An arginine near the end of a helix marks one edge of a binding site on the bacterial enzyme D,D-heptose 1,7-bisphosphate phosphatase. The site runs from there across a strand to a second helix. A 77-residue minibinder was modelled against this surface. Every structure and outcome here came from computation, so the effects on binding are presumably sensible estimates, but none was measured.

Target sequence: MKVVVLDRDGVINEDSDEFIKSPEEWVAIEGSLEAITRLNHAKVKVFIASNQSGIARKLLDYDVLNQIHRKMLSELARCGGHLDGIFICPHLKGECRKPNPGMLAEIEQRCGLSLKQAPMIGDSLRDIEAALAYGLEPILVQTGNGSVTSRSTQLPRDLLVFEDLAEAANFLLARSSN

Starting binder sequence: EDVIELLIRGIFNGFYESPSFLHFTKVFLMEMGGYSEEEAKRLKKKFEEFWEEHGEEVKKLNINEIRKKLEEFFGSQ

Predicted structure:
């Protein structure tokens, strides 16, 4: 395993029905930052692919988004971790917006890594669909909207489902070491 | 960590549409790279010169092409 793609909201940080609009509203899910650090130590590249339509809705701008990501990156750095890239879609619709796979194509093109069969970890049906559309392995976590998503009749029968990112990362790292 | 790899990471963790992107570079160097404020300020100034000359091109390049451009620019100074 060389690369993992993560959703942000509901996977790394607590989700919000009203969007994450300031650094104060961004709160790491327990264990998520440590999970990223473990992936880093295993030499796994870690990317974010996140829908951020709050930009198009004028609920936040890129300066505020940078402040949110600075908080996330600083807290991750205190755990000894990092992110290899953060990709967002600011639009209400279009090729970059999940379930369309445009952010995945951009990650692959710009970072020089094949995403074929790479894990993509999300909390929503859009994440699962984006992964399938671009040939990634979808993984569902039950944080954020994931428990509601897990009840959907549209999910693949053999979908891997975990309680949170920490559990998913442990599984993936154990599978790779064999 | 090599300053070139840190700048590459900063590029891929930053947002080009933001007027504060270049200010983010200094903060990134200090908080993620452990540079002193004086060193980060000097590196940020050099990176601003790079971005003024190459920034539009860099938005379309892959990581290996970006690394090469940064190495040439920082190595020539």
């Amino acid at each position: 395993m060389k690369v993992v793609v993560l959703d942000r909201d509901g996977v790394i940080n607590e989700d919000s029905d009203e969007f994450i609009k300031s650094p104060e509203e961004w709160v790491a899910i327990e264990g998520s930052l440590e999970a990223i650090t473990r992936l880093n130590h295993a030499k796994v590249k870690v990317f974010i692919a996140s829908n951020q339509s709050g930009i198009a809705r004028k609920l936040l701008d890129y300066d505020v988004l940078n402040q949110i990501h600075r908080k996330m990156l600083s807290e991750l750095a205190r755990c000894g971790g990092h992110l290899d890239g953060i990709f967002i879609c600011p639009h209400l619709k279009g090729e970059c917006r999940k379930p369309n796979p445009g952010m995945l194509a951009e990650i692959e093109q710009r970072c020089g890594l094949s995403l074929k069969q790479a894990p993509m970890i999300g909390d929503s049906l859009r994440d699962i669909e984006a992964a399938l559309a671009y040939g990634l392995e979808p993984i569902l976590v039950q944080t954020g909207n994931g428990s509601v998503t897990s009840r959907s009749t549209q999910l693949p029968r053999d979908l891997l489902v975990f309680e949170d990112l920490a559990e998913a990362a442990n599984f993936l790292l154990a599978r790779s070491s064999n | 960590e090599d300053v070139i790899e840190l700048l590459i990471r900063g590029i891929f963790n930053g947002f080009y549409e933001s007027p504060s992107f270049l200010h983010f570079t200094k903060v990134f160097l200090m908080e993620m790279g452990g540079y002193s404020e004086e060193e980060a300020k000097r590196l940020k100034k050099k990176f601003e010169e790079f971005w003024e000359e190459h920034g539009e091109e860099v938005k379309k390049l892959n990581i290996n092409e970006i690394r090469k451009k940064l190495e040439e620019f920082f190595g020539s100074q």

That arginine, the target's R110, made hydrogen bonds with the binder's backbone at V58, L61 and I63. The binder's first helix met the target's strand through F12 and N13. The following loop and second helix lay along the target helix that includes Y62, N66, R70 and S74.

Each step altered the best design so far, and substitutions were carried forward only when the variant was superior. Substituted positions always refer to the binder.

## Step 1: positions 15 and 24

Changing F to H at position 15 and F to E at position 24 left the score about level, so neither was kept. In the binder's loop, H15 retained the phenylalanine's contacts and added hydrogen bonds with the target's N66 and H69. On the second helix, E24 formed a salt bridge with the target's R70. These new polar bonds may only have repaid the cost of taking polar groups out of water.

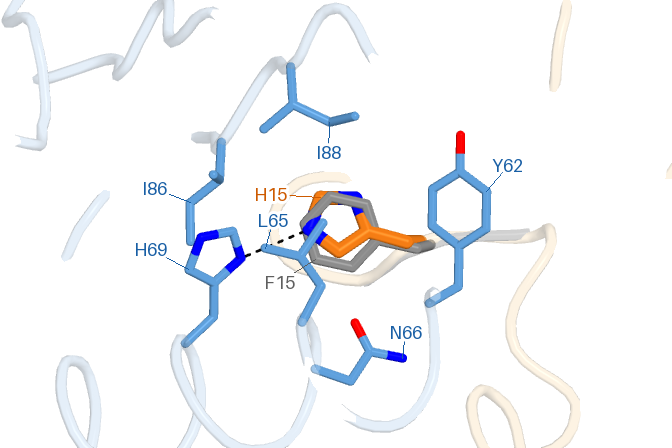
F to H at position 15 beside the target's Y62, N66 and H69, with the old side chain gray, the new one orange and target residues blue. The close-ups each come from a single predicted structure, whose polar contacts are dashed; the text follows the consensus of the predictions, so the two can differ.

## Step 2: position 28

F to L at position 28 made no real difference by the score. The phenylalanine, on the second helix, had only grazed the target's L73, whereas leucine rested against it. However, the binder's M32 moved off L73 and its E31 lost a salt bridge to the target's R70, so the changes may have cancelled.

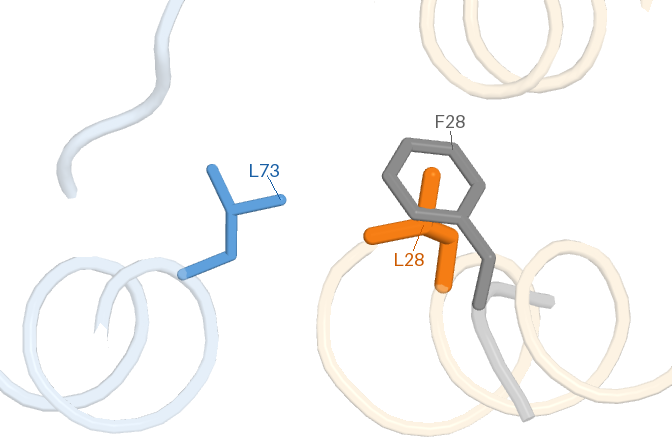
F to L at position 28, next to the target's L73.

## Step 3: position 13

The variant with N to L at position 13 was inferior by the score. Asparagine had lain against the target's L73 and I86 while hydrogen bonding to the backbone of L83. Leucine kept the packing but could not make that bond, and the binder's F15 lost its hold on the target's Y62, L65 and H69. The hydrogen bond probably helped to position this part of the binder.

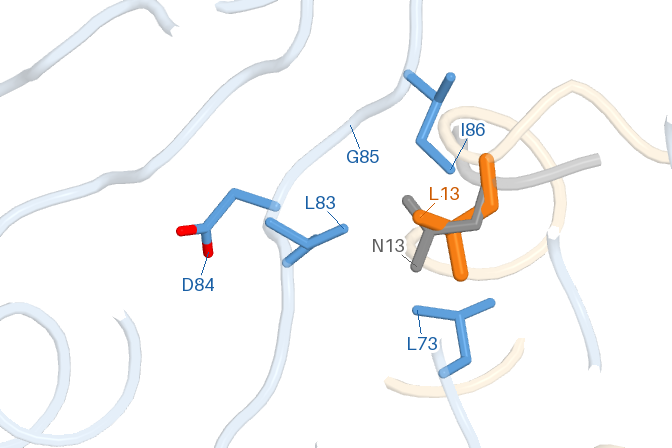
N to L at position 13, among the target's L73, L83, G85 and I86.

## Step 4: position 63

With I to V at position 63, the score was essentially unchanged and isoleucine stayed. Both residues, at the start of the fourth helix, made a backbone-to-backbone hydrogen bond with the target's R110 and touched C111. Valine is one carbon smaller but similarly branched and nonpolar, which apparently sufficed.

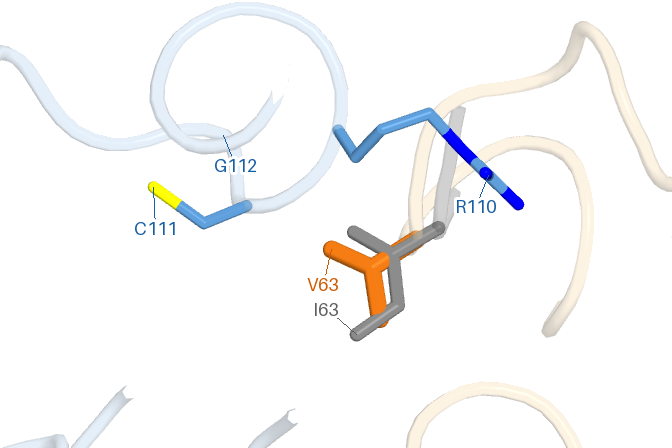
I to V at position 63, by the target's R110 and C111.

## Step 5: position 61

L to R at position 61 proved far inferior by the score. This loop leucine had bonded to the target's R110 through its backbone. The variant could not be placed on the target with confidence, so its contacts are unknown. Repulsion between the new arginine and R110 is one plausible cause.

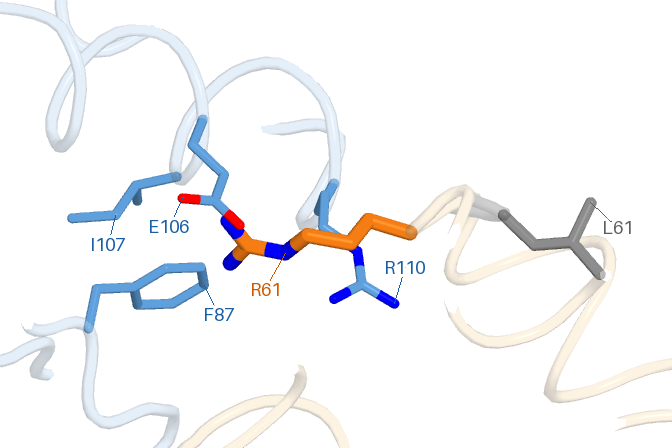
L to R at position 61, with the variant laid onto the earlier pose near the target's F87, E106, I107 and R110.

## Step 6: position 9

Substituting R to D at position 9 also gave a far inferior score. The arginine had reached from the first helix to lie against the target's H82, and with aspartate no reliable binding arrangement emerged. A short, negative side chain probably could not replace that long one, though length and charge were not tested separately.

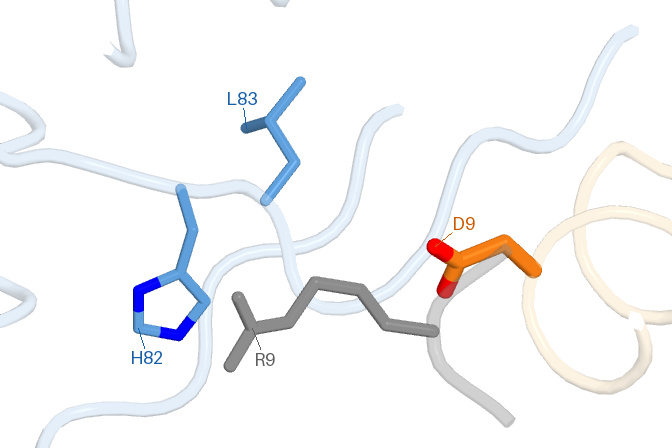
R to D at position 9, near the target's H82 and L83.

## Step 7: positions 13 and 27

Together, N to D at position 13 and V to D at position 27 were far inferior by the score. N13 had bonded to the backbone of the target's L83, V27 had touched its R70, and the variant had no dependable placement. Aspartate lacks asparagine's hydrogen bond donor and is costly to bury, but either substitution could have been responsible.

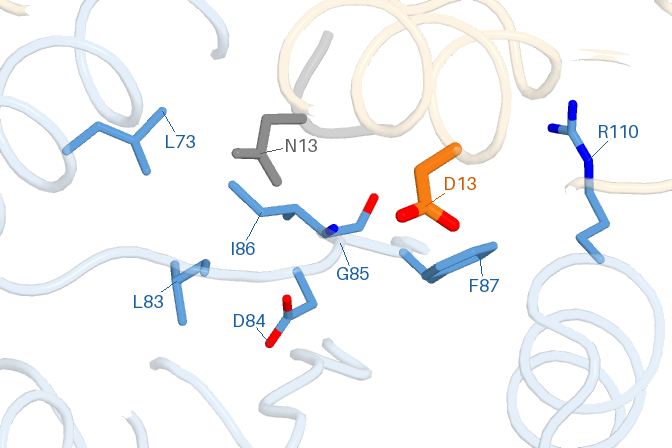
N to D at position 13, with the variant laid onto the earlier pose by the target's L73, L83 and I86.

## Step 8: positions 9 and 31

R to K at position 9, combined with E to Y at position 31, yielded a design inferior by the score. Lysine still lay against the target's H82. On the second helix, tyrosine merely touched the target's S74, giving up the glutamate's hydrogen bond to it and the salt bridge with R70. That loss is a plausible cause, although the lysine may have contributed.

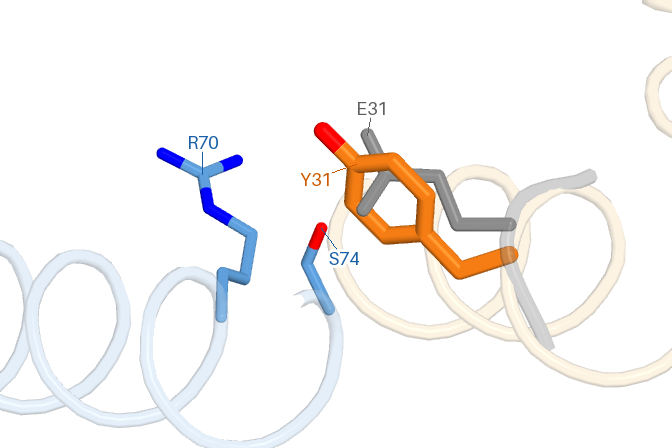
E to Y at position 31, facing the target's R70 and S74.

## Step 9: position 12

By the score, F to Y at position 12 was far inferior. Phenylalanine had packed against the target's F87 and R110. Tyrosine preserved the backbone bond to the target's I86 and added a hydrogen bond to the backbone of R110, but lost contact with F87. The added hydroxyl may have pulled the ring out of a snug nonpolar fit.

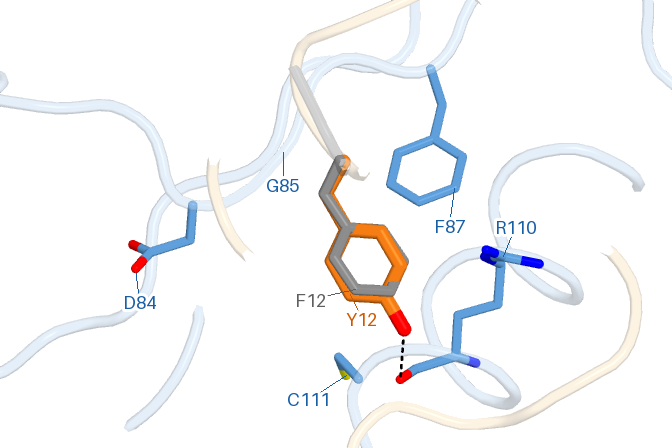
F to Y at position 12, near the target's F87, R110 and C111.

## Step 10: position 15

The score hardly moved with F to S at position 15, which was not retained. Phenylalanine had spread over the target's Y62, L65, N66, H69 and I88, while serine only brushed Y62 and N66. The contacts do not explain why so large a loss was tolerated, a reminder that an extensively packed residue need not be essential.

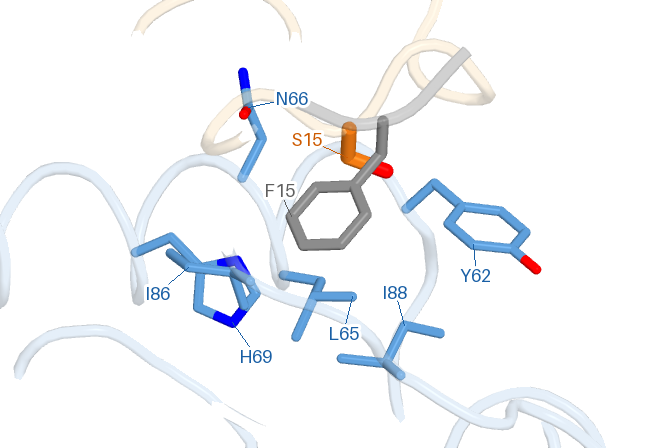
F to S at position 15, opposite the target's Y62, L65, N66, H69 and I88.

## Step 11: position 63

I to N at position 63 produced a far inferior design by the score. The backbone bond with the target's R110 survived, but the packing against C111 disappeared. Since valine had been tolerated, the position seemed to need nonpolar character more than a precise size.

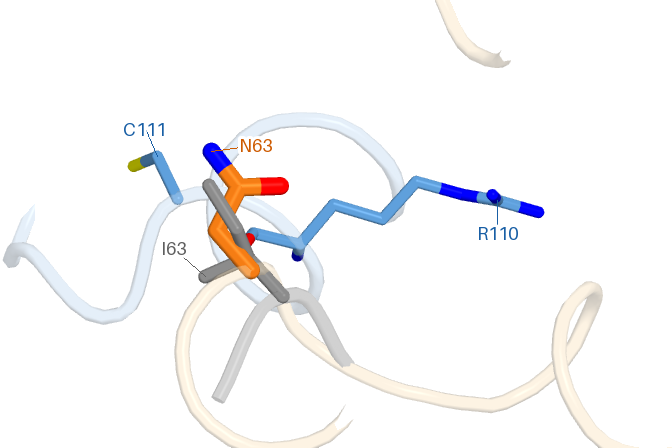
I to N at position 63, beside the target's R110 and C111.

## Step 12: position 27

V to L at position 27 was superior by the score, and this variant became the best design so far. Valine had touched the target's R70, while the longer leucine reached S74. The binder's H23, F24 and F15 gained packing against the target's R70, H69 and I86 respectively, although E31 lost its salt bridge. Leucine favors helices more than valine does, and may have seated the second helix better.

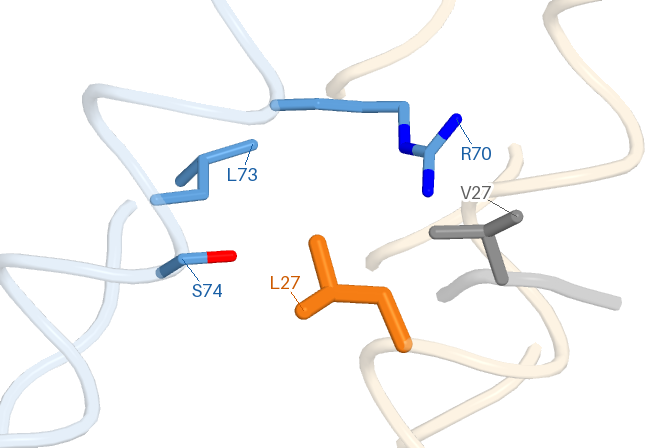
V to L at position 27, along the target's R70, L73 and S74.

## Step 13: position 24

Against that new design, F to H at position 24 was inferior by the score. Histidine made hydrogen bonds with the target's D63 and R70 but lost the phenylalanine's packing on H69 and L73. The binder's N13 also lost its bond to the target's L83, and F15 slipped off Y62 and L65. Glutamate had been tolerated here in step 1, alongside another substitution, so this wider shift seems a likelier cause than polarity alone.

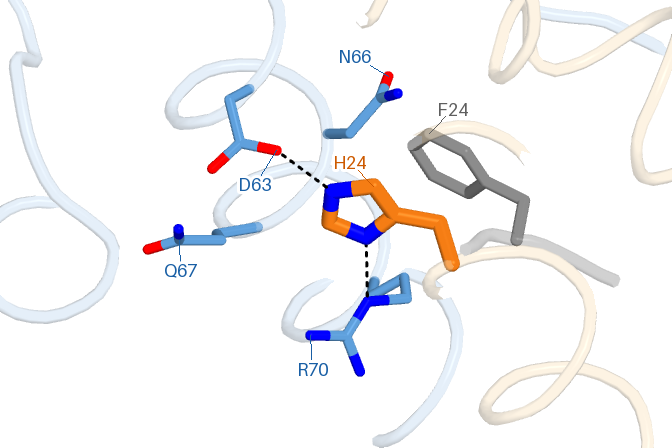
F to H at position 24, with the old binder laid onto the new pose by the target's D63, N66, Q67 and R70.

## Step 14: position 32

A superior score followed M to Q at position 32, which joined L27 in the best design so far. Methionine, on the second helix, had by then been resting on the target's A77 and H82. Glutamine instead hydrogen bonded to the backbone of the target's L73. Its amide, on a side chain of similar length, may have anchored the helix more precisely, even as the binder's H23 and F24 lost some packing.

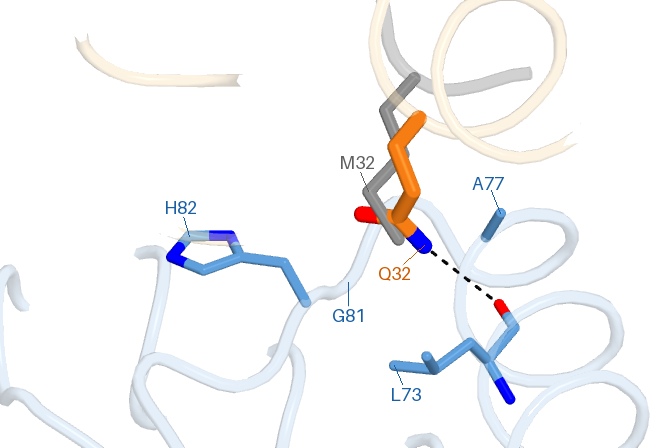
M to Q at position 32, near the target's L73, A77 and H82.

## Step 15: positions 17 and 31

Pairing E to D at position 17 with E to N at position 31 was inferior by the score. In the loop, D17 still touched the target's Y62. E31 had regained its salt bridge with the target's R70 and bonded to S74, but the shorter, neutral asparagine did neither. This resembled step 8, though again position 31 was not changed alone.

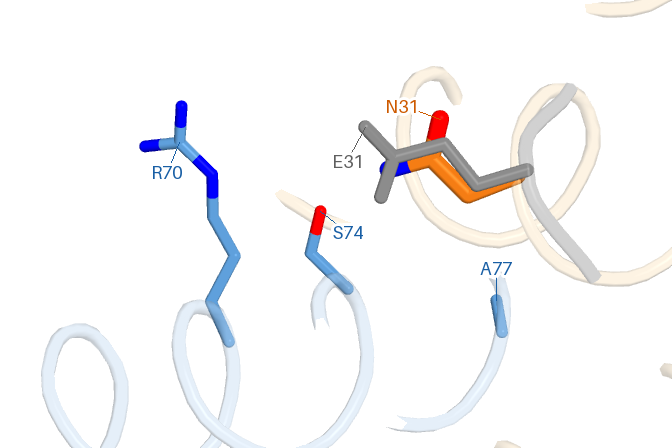
E to N at position 31, across from the target's R70, S74 and A77.

## Step 16: position 61

L to M at position 61 scored about the same, so leucine remained. The backbone hydrogen bond to the target's R110 persisted. Unlike the arginine tried earlier, methionine is uncharged and nonpolar, which may explain why it could stand in.

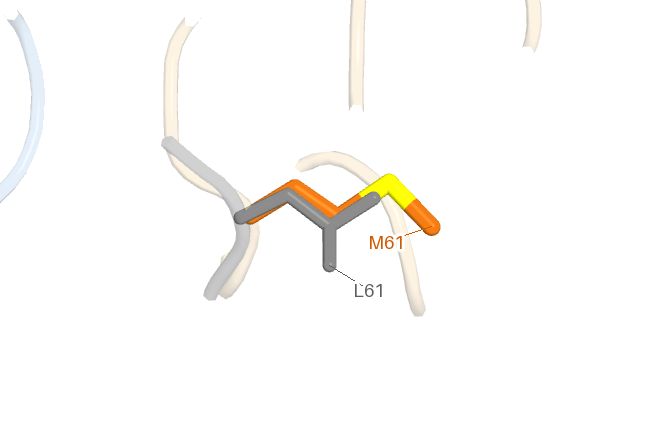
L to M at position 61, with no target residue close enough to be drawn.

## Step 17: positions 14 and 15

G to L at position 14 with F to I at position 15 came out superior by the score, and both were carried forward. L14, like glycine, scarcely reached the target's N66. I15 kept the packing on the target's Y62, L65, N66 and H69 and the backbone bond to N66, but let go of I86 and I88. The binder's S18 and S20 gained hydrogen bonds to the target's N66 and D63 respectively, while S20 lost one to N66 and F12 left F87 and C111. Replacing glycine may have stiffened the loop, but neither substitution can be credited alone.

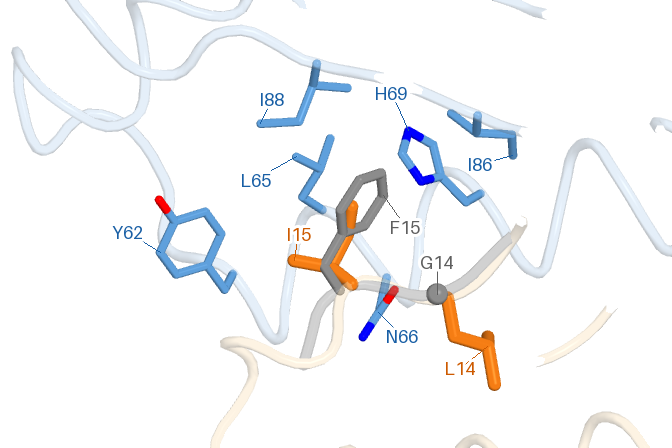
G to L at position 14 and F to I at position 15, by the target's Y62, L65, N66 and H69.

## Step 18: position 63

Tried on this newer design, I to V at position 63 was again level by the score and was not adopted. Valine reproduced the backbone bond with the target's R110 and the contact with C111, so the extra carbon of isoleucine still appeared dispensable.

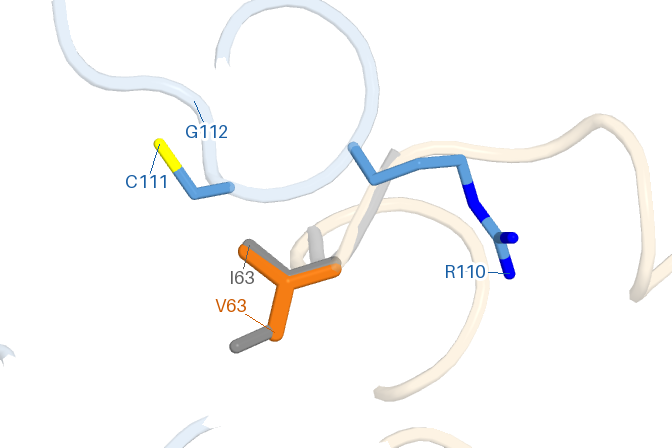
I to V at position 63, next to the target's R110 and C111.

## The resulting design and its site

The best design overall came from step 17 and differed from the start at L14, I15, L27 and Q32. It was far superior to the starting binder by the score, and its interface was predicted with confidence.

Final binder sequence: EDVIELLIRGIFNLIYESPSFLHFTKLFLMEQGGYSEEEAKRLKKKFEEFWEEHGEEVKKLNINEIRKKLEEFFGSQ

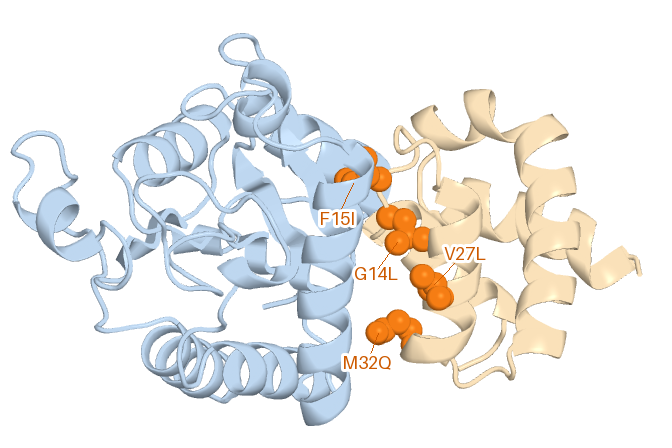
The whole final complex, with the target pale blue, the binder pale orange and the side chains that differ from the start as orange spheres.

Around the target's R110 and C111, the predictions favored backbone hydrogen bonds supported by nonpolar binder side chains: phenylalanine at 12, leucine or methionine at 61, and isoleucine or valine at 63. Tyrosine at 12, arginine at 61 and asparagine at 63 were the choices to avoid, each with a large predicted penalty.

Near the target's H82 and L83, they favored arginine over aspartate at binder position 9, and asparagine at 13, whose amide could bond to the target's backbone. Leucine at 13 was disfavored, as were aspartates at 13 and 27 together.

Along the target's helix from Y62 to S74, they favored binder leucine at 27, glutamine at 32 and phenylalanine over histidine at 24. Glutamate at 31 looked worth keeping, though the evidence came from paired substitutions. Position 15 was permissive, with isoleucine favored in combination with leucine at 14. Across the site, extra hydrogen bonds were no guarantee of better predicted binding, and were best avoided where they came at the expense of established packing.